# Minibinder design against a Gilvibacter phosphotyrosine protein phosphatase I domain-containing protein

Target sequence: MIGALKQRSVLKQLRKAIGQQKRELPTGQLQSVLLLSQNGLTVNAQAVASLAKKLQLPVADIWFREFTTGIKPEELGPEQWCKKHFGWQGKLLTDDAAAFQAKDFDLIVAYYWSENPLLDNLIASKPNAFRVGTAGGNEALYDLIIDTPKGDWAAFENELIKYLTILKLCP

Starting design, a 64-residue minibinder: QKKKTYSYKFKFTGDGEAILSVKIKEIDGGKETVRSVRVKNEYYAKILLEFLEEEKKESEEEEQ

The two are predicted to dock like this:
């Protein structure tokens, strides 16, 4: 019951954010990136480093977080989240929550093939980021939707860089 | 010999928003790959559309 009410509060906040946003989107080279994924999609440090290189950014300017299920909270690494890290209305409860709230991302990459209201709400809280997602996600959020095989990072990255280059958002 | 076929559709979705849907079919040595992408913002959609129109024009010139 409390879990269902909490989830409903997240969905309500998400629908509100989608319907009300005024957005000032980037028109030049992107400088700061949030990469969101889920366990089972095999995004690793090599994938993050490759993306940083192709965007010509320091690795530190790419914030990577992986949403997990089926892993105990005490077993999570520093870049892993689970449901317990999110509160009412989807508020992030991690030690770095204030840093996330203050950070302006130019690009958010939603690399997951599901509607995850917790991650989706976090994306919606950043109205001025260019939003890239997959054909399996909550497409209402995204500015660019890339349709490549689920879990094929190389194909997704190739398409991502191709279209960011065409759109004049990376070198 | 590589061949690319472009299929794209542009439509307005209200309130100044737009969607450009792109499907690219490439045949290389008998192997077919298909990639698709959608851009939902009018500003970015126009940039992509201009690129696709120029690329199509160049492709047609190379076939002559």

All structures and binding changes here are computer predictions, not measurements.

## Trial 1: R35Y

Binder R35, on the third strand, lay against target E159. With tyrosine there, the predicted grip on the target loosened, and the starting design remained the working design. Y35 only grazed E159. A rigid, neutral ring may have suited this acidic spot less well than the flexible, positive arginine.

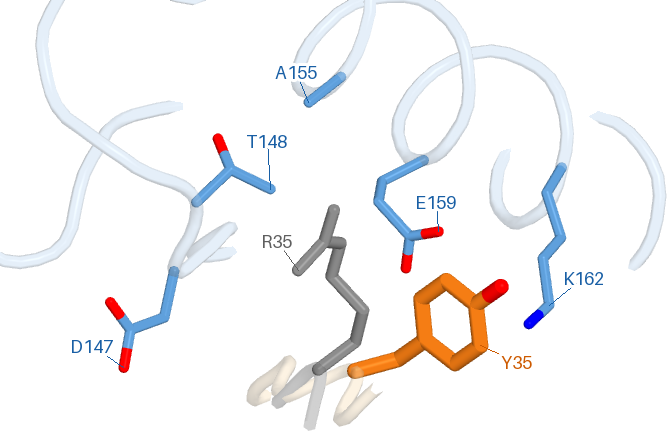
R35Y near target E159 and K162, with the old side chain in gray, the new one in orange and target residues in blue. Each close-up shows one of several predicted models, with close polar atoms joined by dashes; only those that persist from model to model count as bonds in the text.

## Trial 2: R35S

This edit replaced the arginine beside target E159 with a small, polar serine. Binding was predicted to be comparable, so the edit was not kept. S35 formed hydrogen bonds with target E159, K162 and Y163, while binder S36 lost its side-chain hydrogen bond to target D147. The new bonds may have offset what was lost, suggesting that a positive charge was not essential here.

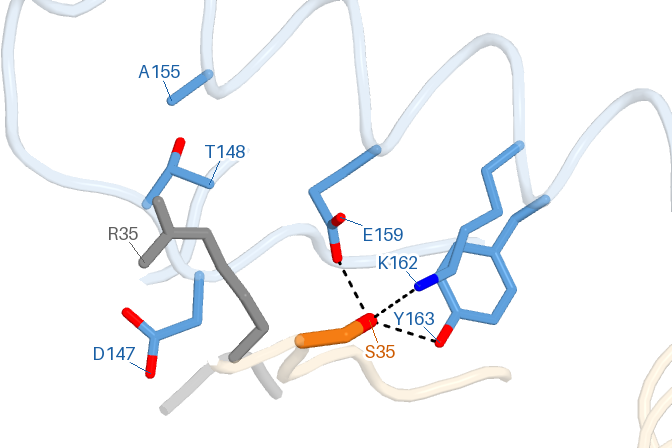
R35S with target E159, K162 and Y163.

## Trial 3: S36H, Y43Q and F51E

Binder S36, on the third strand, hydrogen-bonded to target D147 through both backbone and side chain. On the binder's helix, Y43 rested on target T27 and F51 on target I166. Compared with the working design, the three edits were predicted to reduce affinity greatly, and they were dropped.

H36 kept its bonds to D147 and E51 still touched I166, but Q43 had no lasting contact. Elsewhere, binder V37 lost target I146 and binder K40 lost target I145, and gains such as a salt bridge from binder E55 to target K162 evidently did not compensate. Putting a charge against hydrophobic I166 was a plausible cost, though no edit was tested alone.

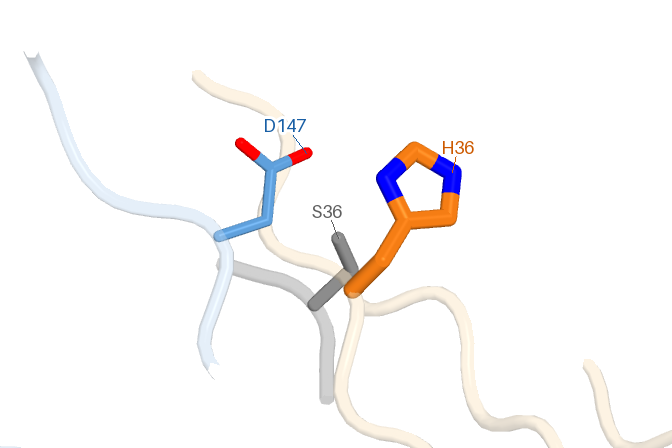
S36H beside target D147.

## Trial 4: R35Q

Here the binder arginine lying against target E159 became glutamine. The variant was modelled as binding far worse and was set aside. Q35 hardly reached E159 and showed none of serine's hydrogen bonds, which may account for part of the loss. The contacts did not explain why it was so large.

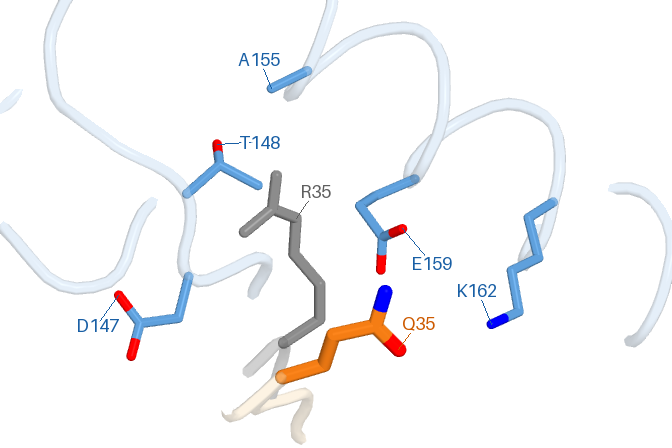
R35Q with target A155, E159 and K162.

## Trial 5: V37A

Binder V37, on the third strand, sat against a hydrophobic patch formed by target L144, I146 and Y163. With alanine there, the computed grip tightened, and the variant became the working design.

A37 retained only the contact with Y163, so extra contact could not explain the gain. One possibility is that the branched valine crowded the patch, and a lone methyl group let the binder's strand settle more comfortably beside the target's.

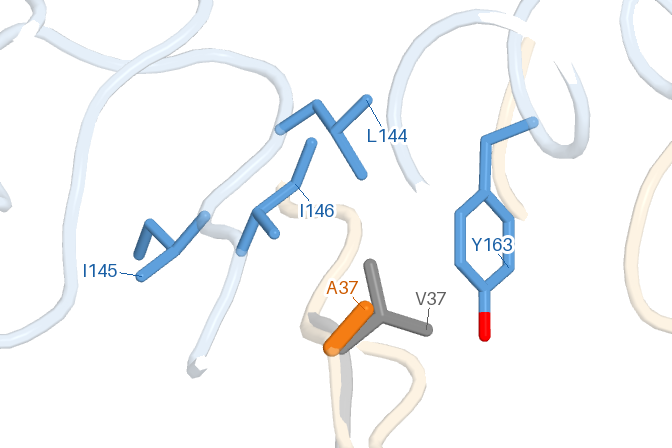
V37A with target L144, I146 and Y163.

## Trial 6: R38K

Binder R38 formed a salt bridge with target E139, and it both leaned on target I145 and shared a backbone hydrogen bond with it. Binding was expected to be better with lysine, so R38K joined V37A in the working design.

K38 preserved all these interactions, while binder S36 lost its side-chain bond to target D147. Lysine's slimmer tip may have fitted better while still offering a charge to E139 and a hydrocarbon stem to I145, but the contacts showed no clear cause.

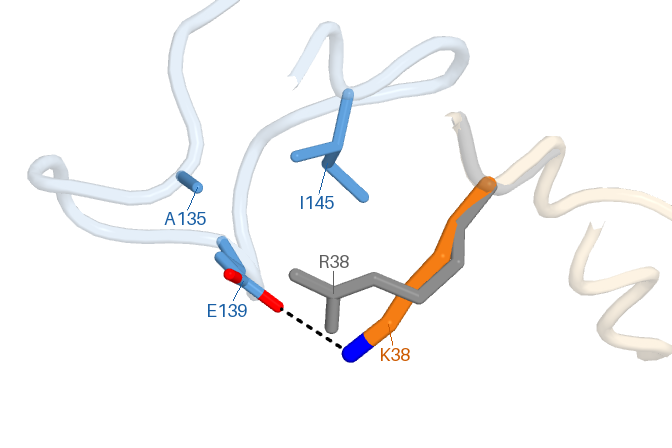
R38K with target E139 and I145.

## Trial 7: Y44H, E55Q and E61K

All three edits fell on the binder's helix. Y44 nestled among target L25, F130 and L167 and hydrogen-bonded to the backbone of target P26, whereas E55 and E61 had no regular partners on the target. The combination was predicted to reduce affinity and was not carried forward.

H44 kept the tyrosine's partners, Q55 and K61 stayed clear of the target, and binder N41 came to touch target L25. The smaller, more polar histidine may have filled the hydrophobic site less well, although the two charge changes could also have contributed.

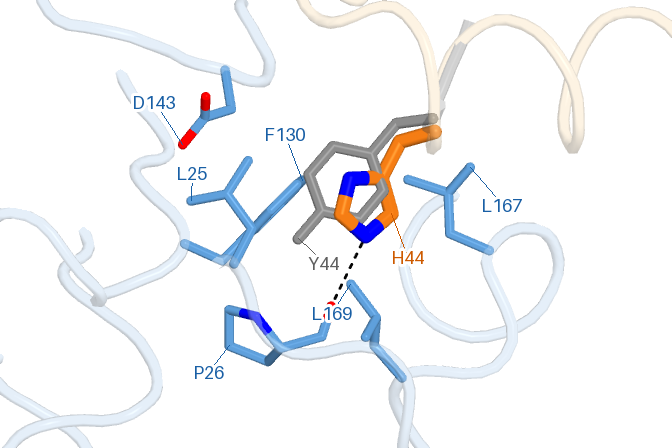
Y44H among target L25, P26, F130 and L167.

## Trial 8: R35Q, S36A and Y44M

In the working design, R35 touched target E159, S36 paired with the backbone of target D147, and Y44 occupied the site lined by target L25, P26, F130 and L167. The variant's predicted binding was far worse, and it was discarded.

It could not be placed reliably on the target, so no new contacts could be read. R35Q had been very costly alone in trial 4 and may have been so again. Methionine also lacks tyrosine's ring and hydroxyl, but the effects could not be separated.

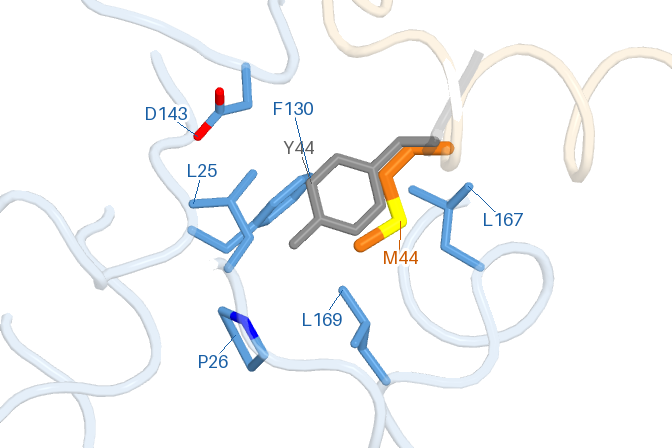
Y44M with target L25, P26, F130 and L167.

## Trial 9: R35Y, V39Y and Y44I

Binder V39, on the third strand, only brushed target D143 and L144. It was edited along with R35, beside target E159, and Y44, in the hydrophobic site around target F130. The modelled grip loosened sharply, leaving the working design unchanged.

The variant's position on the target was too uncertain to interpret. R35Y had already been unfavorable alone, a bulky Y39 may have crowded the interface, and isoleucine could not supply tyrosine's side-chain hydrogen bond. Any of these might have contributed.

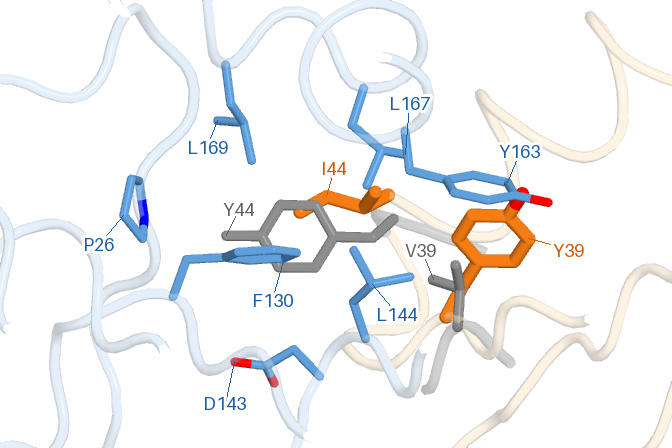
Y44I and V39Y, laid onto the earlier design's pose, with target F130, D143, L144 and L167.

## Trial 10: S36D

Binder S36 lay against target D147, joined to it by a backbone hydrogen bond. With aspartate in its place, binding was predicted to be poorer, and the edit was not kept. D36 maintained the backbone bond but brought its negative charge close to that of D147. Repulsion may have contributed, though its cost could depend on the rest of the interface.

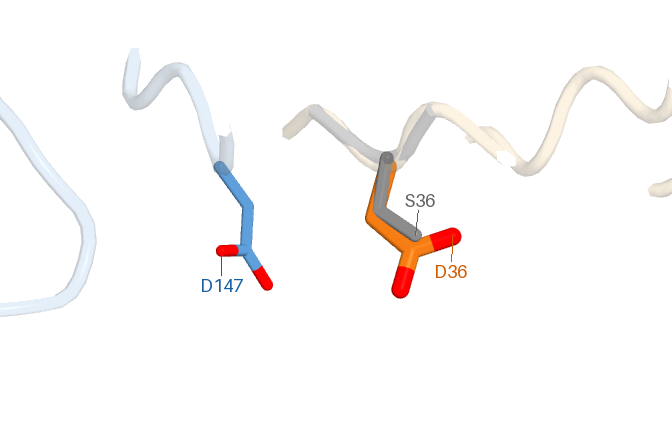
S36D next to target D147.

## Trial 11: R35H

This edit put histidine in place of the binder arginine that touched target E159. Relative to the working design, it was predicted to lower affinity greatly and was dropped. H35 still contacted E159, and binder S36 regained its side-chain bond to target D147, so the contacts did not explain the loss. Simply touching E159 was apparently not enough.

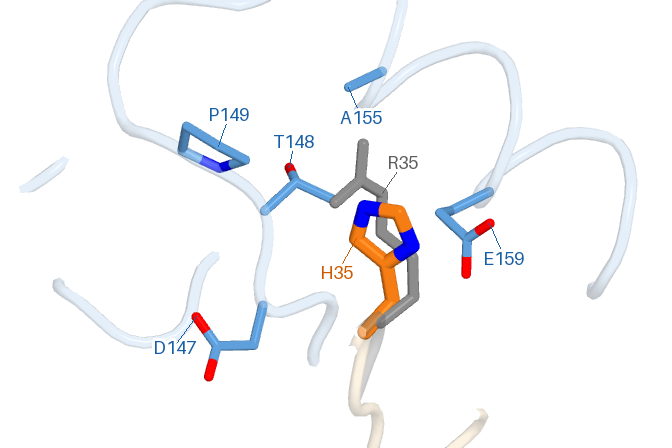
R35H with target P149, A155 and E159.

## Trial 12: D15E, Y43R and F51W

Binder D15 sat in a loop without any persistent target contact. On the helix, Y43 lay on target T27 and F51 on target I166. The variant was computed to bind better, and all three edits entered the working design alongside V37A and R38K.

R43 stayed against T27 and added a hydrogen bond to the backbone of target P26. W51 remained on I166, and E15 stayed off the target. Arginine's reach as a hydrogen-bond donor and tryptophan's broader hydrophobic face were both plausible benefits, but neither was isolated.

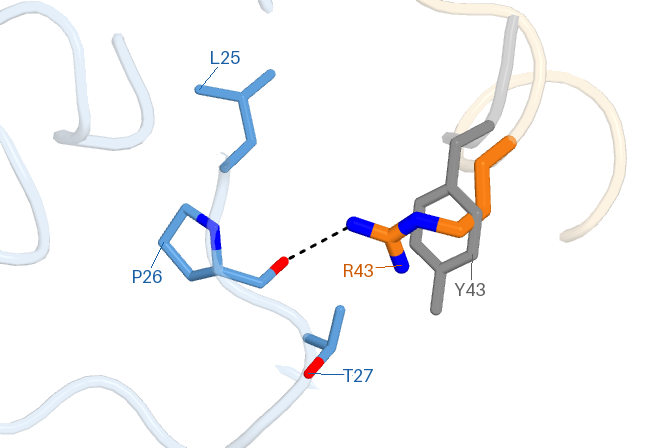
Y43R with target L25, P26 and T27.

## Trial 13: V39L

Binder V39 made only glancing contact with target D143 and L144. With leucine, the predicted grip neither tightened nor loosened, so valine stayed. L39 reached into the hydrophobic group of target F130, L144 and L167. Binder Y44 already covered part of that surface, which may be why the extra contact brought no clear benefit.

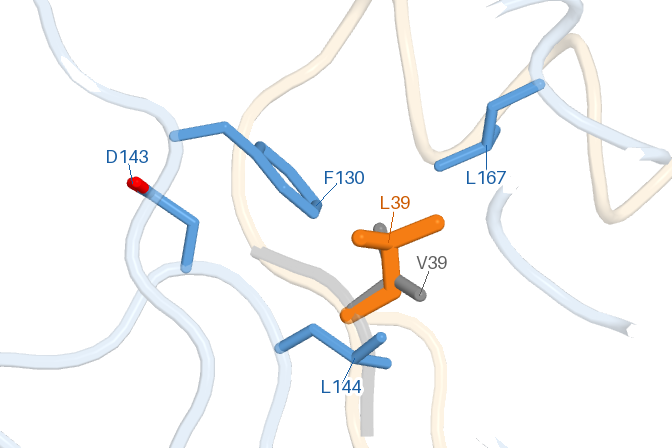
V39L with target F130, L144 and L167.

## Trial 14: S36D

S36D was tried again, now in the design carrying E15, R43 and W51, where the serine's link to target D147 was a backbone hydrogen bond. Binding was expected to be comparable, and the edit was not adopted.

As in trial 10, D36 kept the backbone bond and placed a like charge near D147. The differing outcomes suggested that any repulsion was tolerable in some settings, perhaps because the edited helix held the binder more securely.

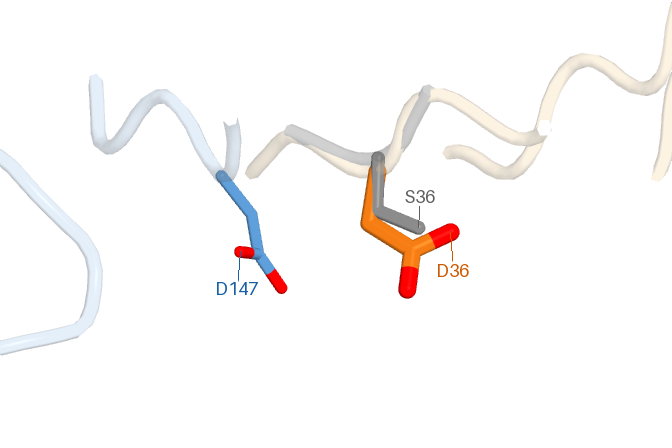
S36D alongside target D147.

## Trial 15: T13L

Binder T13, on the first strand, had no consistent contact with the target. Leucine there was predicted to preserve affinity, and the working design stayed as it was. L13 did not engage the target either, so its added hydrophobic surface probably had nothing to act on at the interface.

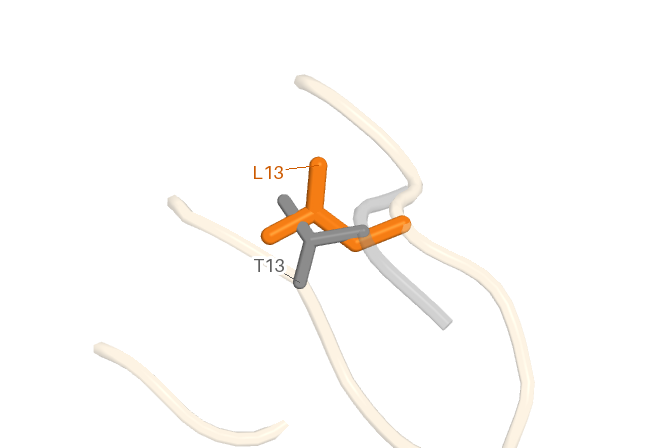
T13L, with no target residue close enough to be drawn.

## Trial 16: K25V, S36D and V39L

Binder K25, on the second strand, made no sustained target contact. S36 paired with the backbone of target D147, and V39 skimmed target D143 and L144. The variant was modelled as binding about the same and was not taken forward.

V25 stayed off the target, D36 again sat near the charge of D147, and L39 again reached target F130, L144 and L167. Binder K40 lost its contact with target I145. The result agreed with trials 13 and 14, in which V39L and S36D had each made little difference.

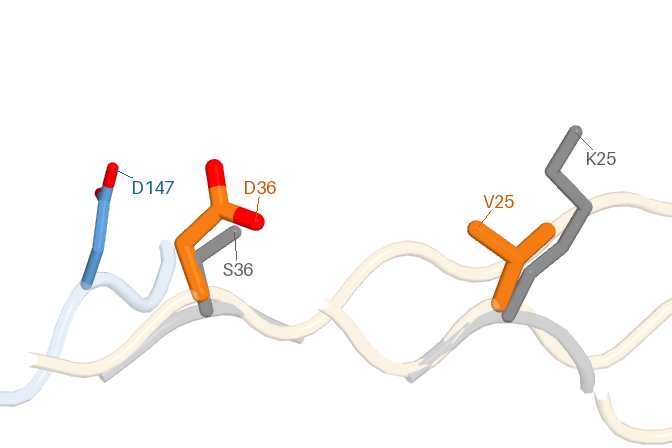
S36D and K25V, with target D147.

## Trial 17: K40E

Binder K40, on the third strand, hydrogen-bonded to the backbone of target E139, A140 and Y142. It also paired backbone to backbone with target D143 and rested on target I145. With glutamate, the predicted grip loosened, so lysine was retained.

E40 kept the D143 and I145 interactions but lost the other hydrogen bonds and put a negative charge near E139. Lysine's amino group can donate hydrogen bonds to backbone carbonyls, whereas a carboxylate cannot. That loss, together with the repulsion, was the likely cause.

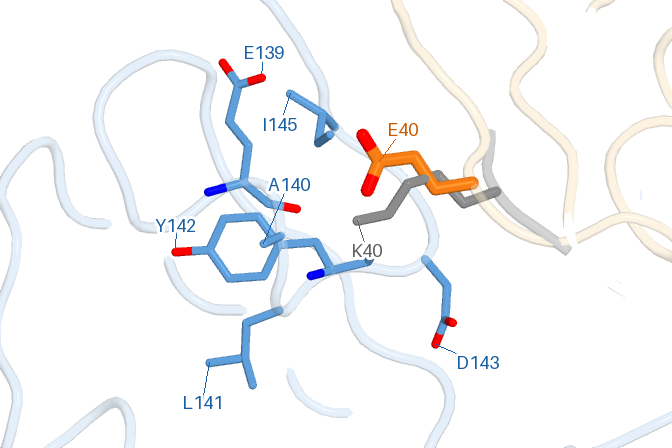
K40E with target E139, A140, Y142, D143 and I145.

## Trial 18: R35L

Binder R35, still lying against target E159, was changed to leucine. Binding was predicted to be poorer, and arginine stayed. L35 touched E159 but could offer neither arginine's positive charge nor serine's hydrogen bonds, which may have made it a weaker partner for this polar spot.

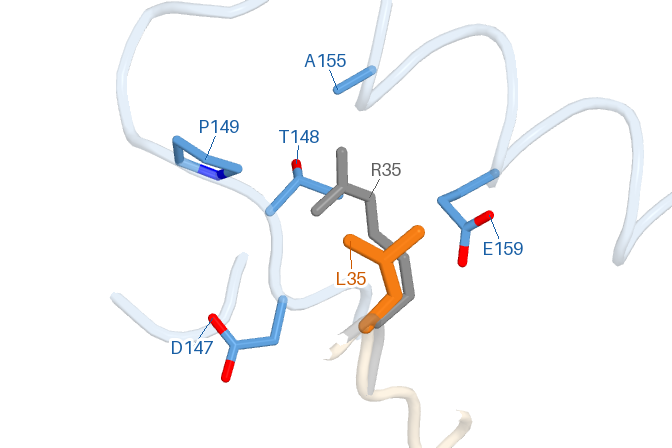
R35L with target P149, A155 and E159.

## The resulting design

The best design overall came from trial 12 and carried D15E, V37A, R38K, Y43R and F51W. It was predicted to bind far better than the starting design, and its interface was modelled with confidence.

Final sequence: QKKKTYSYKFKFTGEGEAILSVKIKEIDGGKETVRSAKVKNERYAKILLEWLEEEKKESEEEEQ

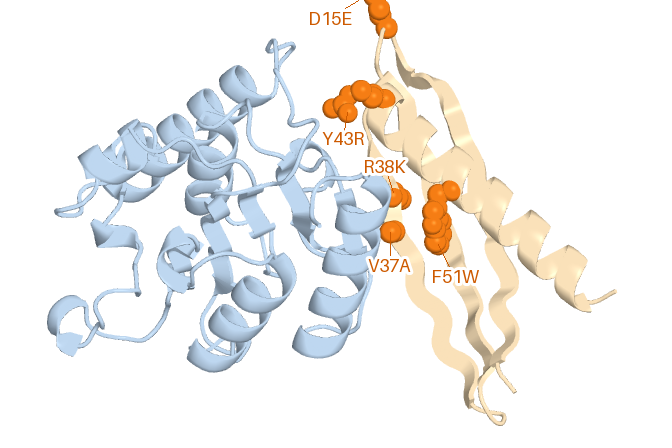
The whole final complex, with the target in pale blue, the binder in pale orange and the side chains that differ from the start as orange spheres.

## What this target wants from a binder

The predictions favored a binder strand paired with the target's backbone, with binder positions 36, 38 and 40 bonding to target D147, I145 and D143. Along it, they favored a small alanine at 37 against target Y163, lysine at 38 for the salt bridge to target E139, and lysine at 40 to bond to the backbone around target A140. At 35, arginine was retained and only serine matched it.

On the binder's helix, the favored design had Y44 among target L25, F130 and L167, with a hydrogen bond to target P26. Hydrophobic I47, L48 and W51 covered target L167, Y163 and I166, and R43 reached target P26 and T27. Support for R43, Y44 and W51 came only from combined edits, and I47 and L48 were never varied.

The predictions argued against tyrosine, glutamine, histidine or leucine at binder position 35 and against glutamate at 40. Aspartate at 36 was neutral at best, and every combination that replaced Y44 fared worse. Extra hydrophobic contact from position 39 and leucine at position 13, off the interface, brought no predicted gain.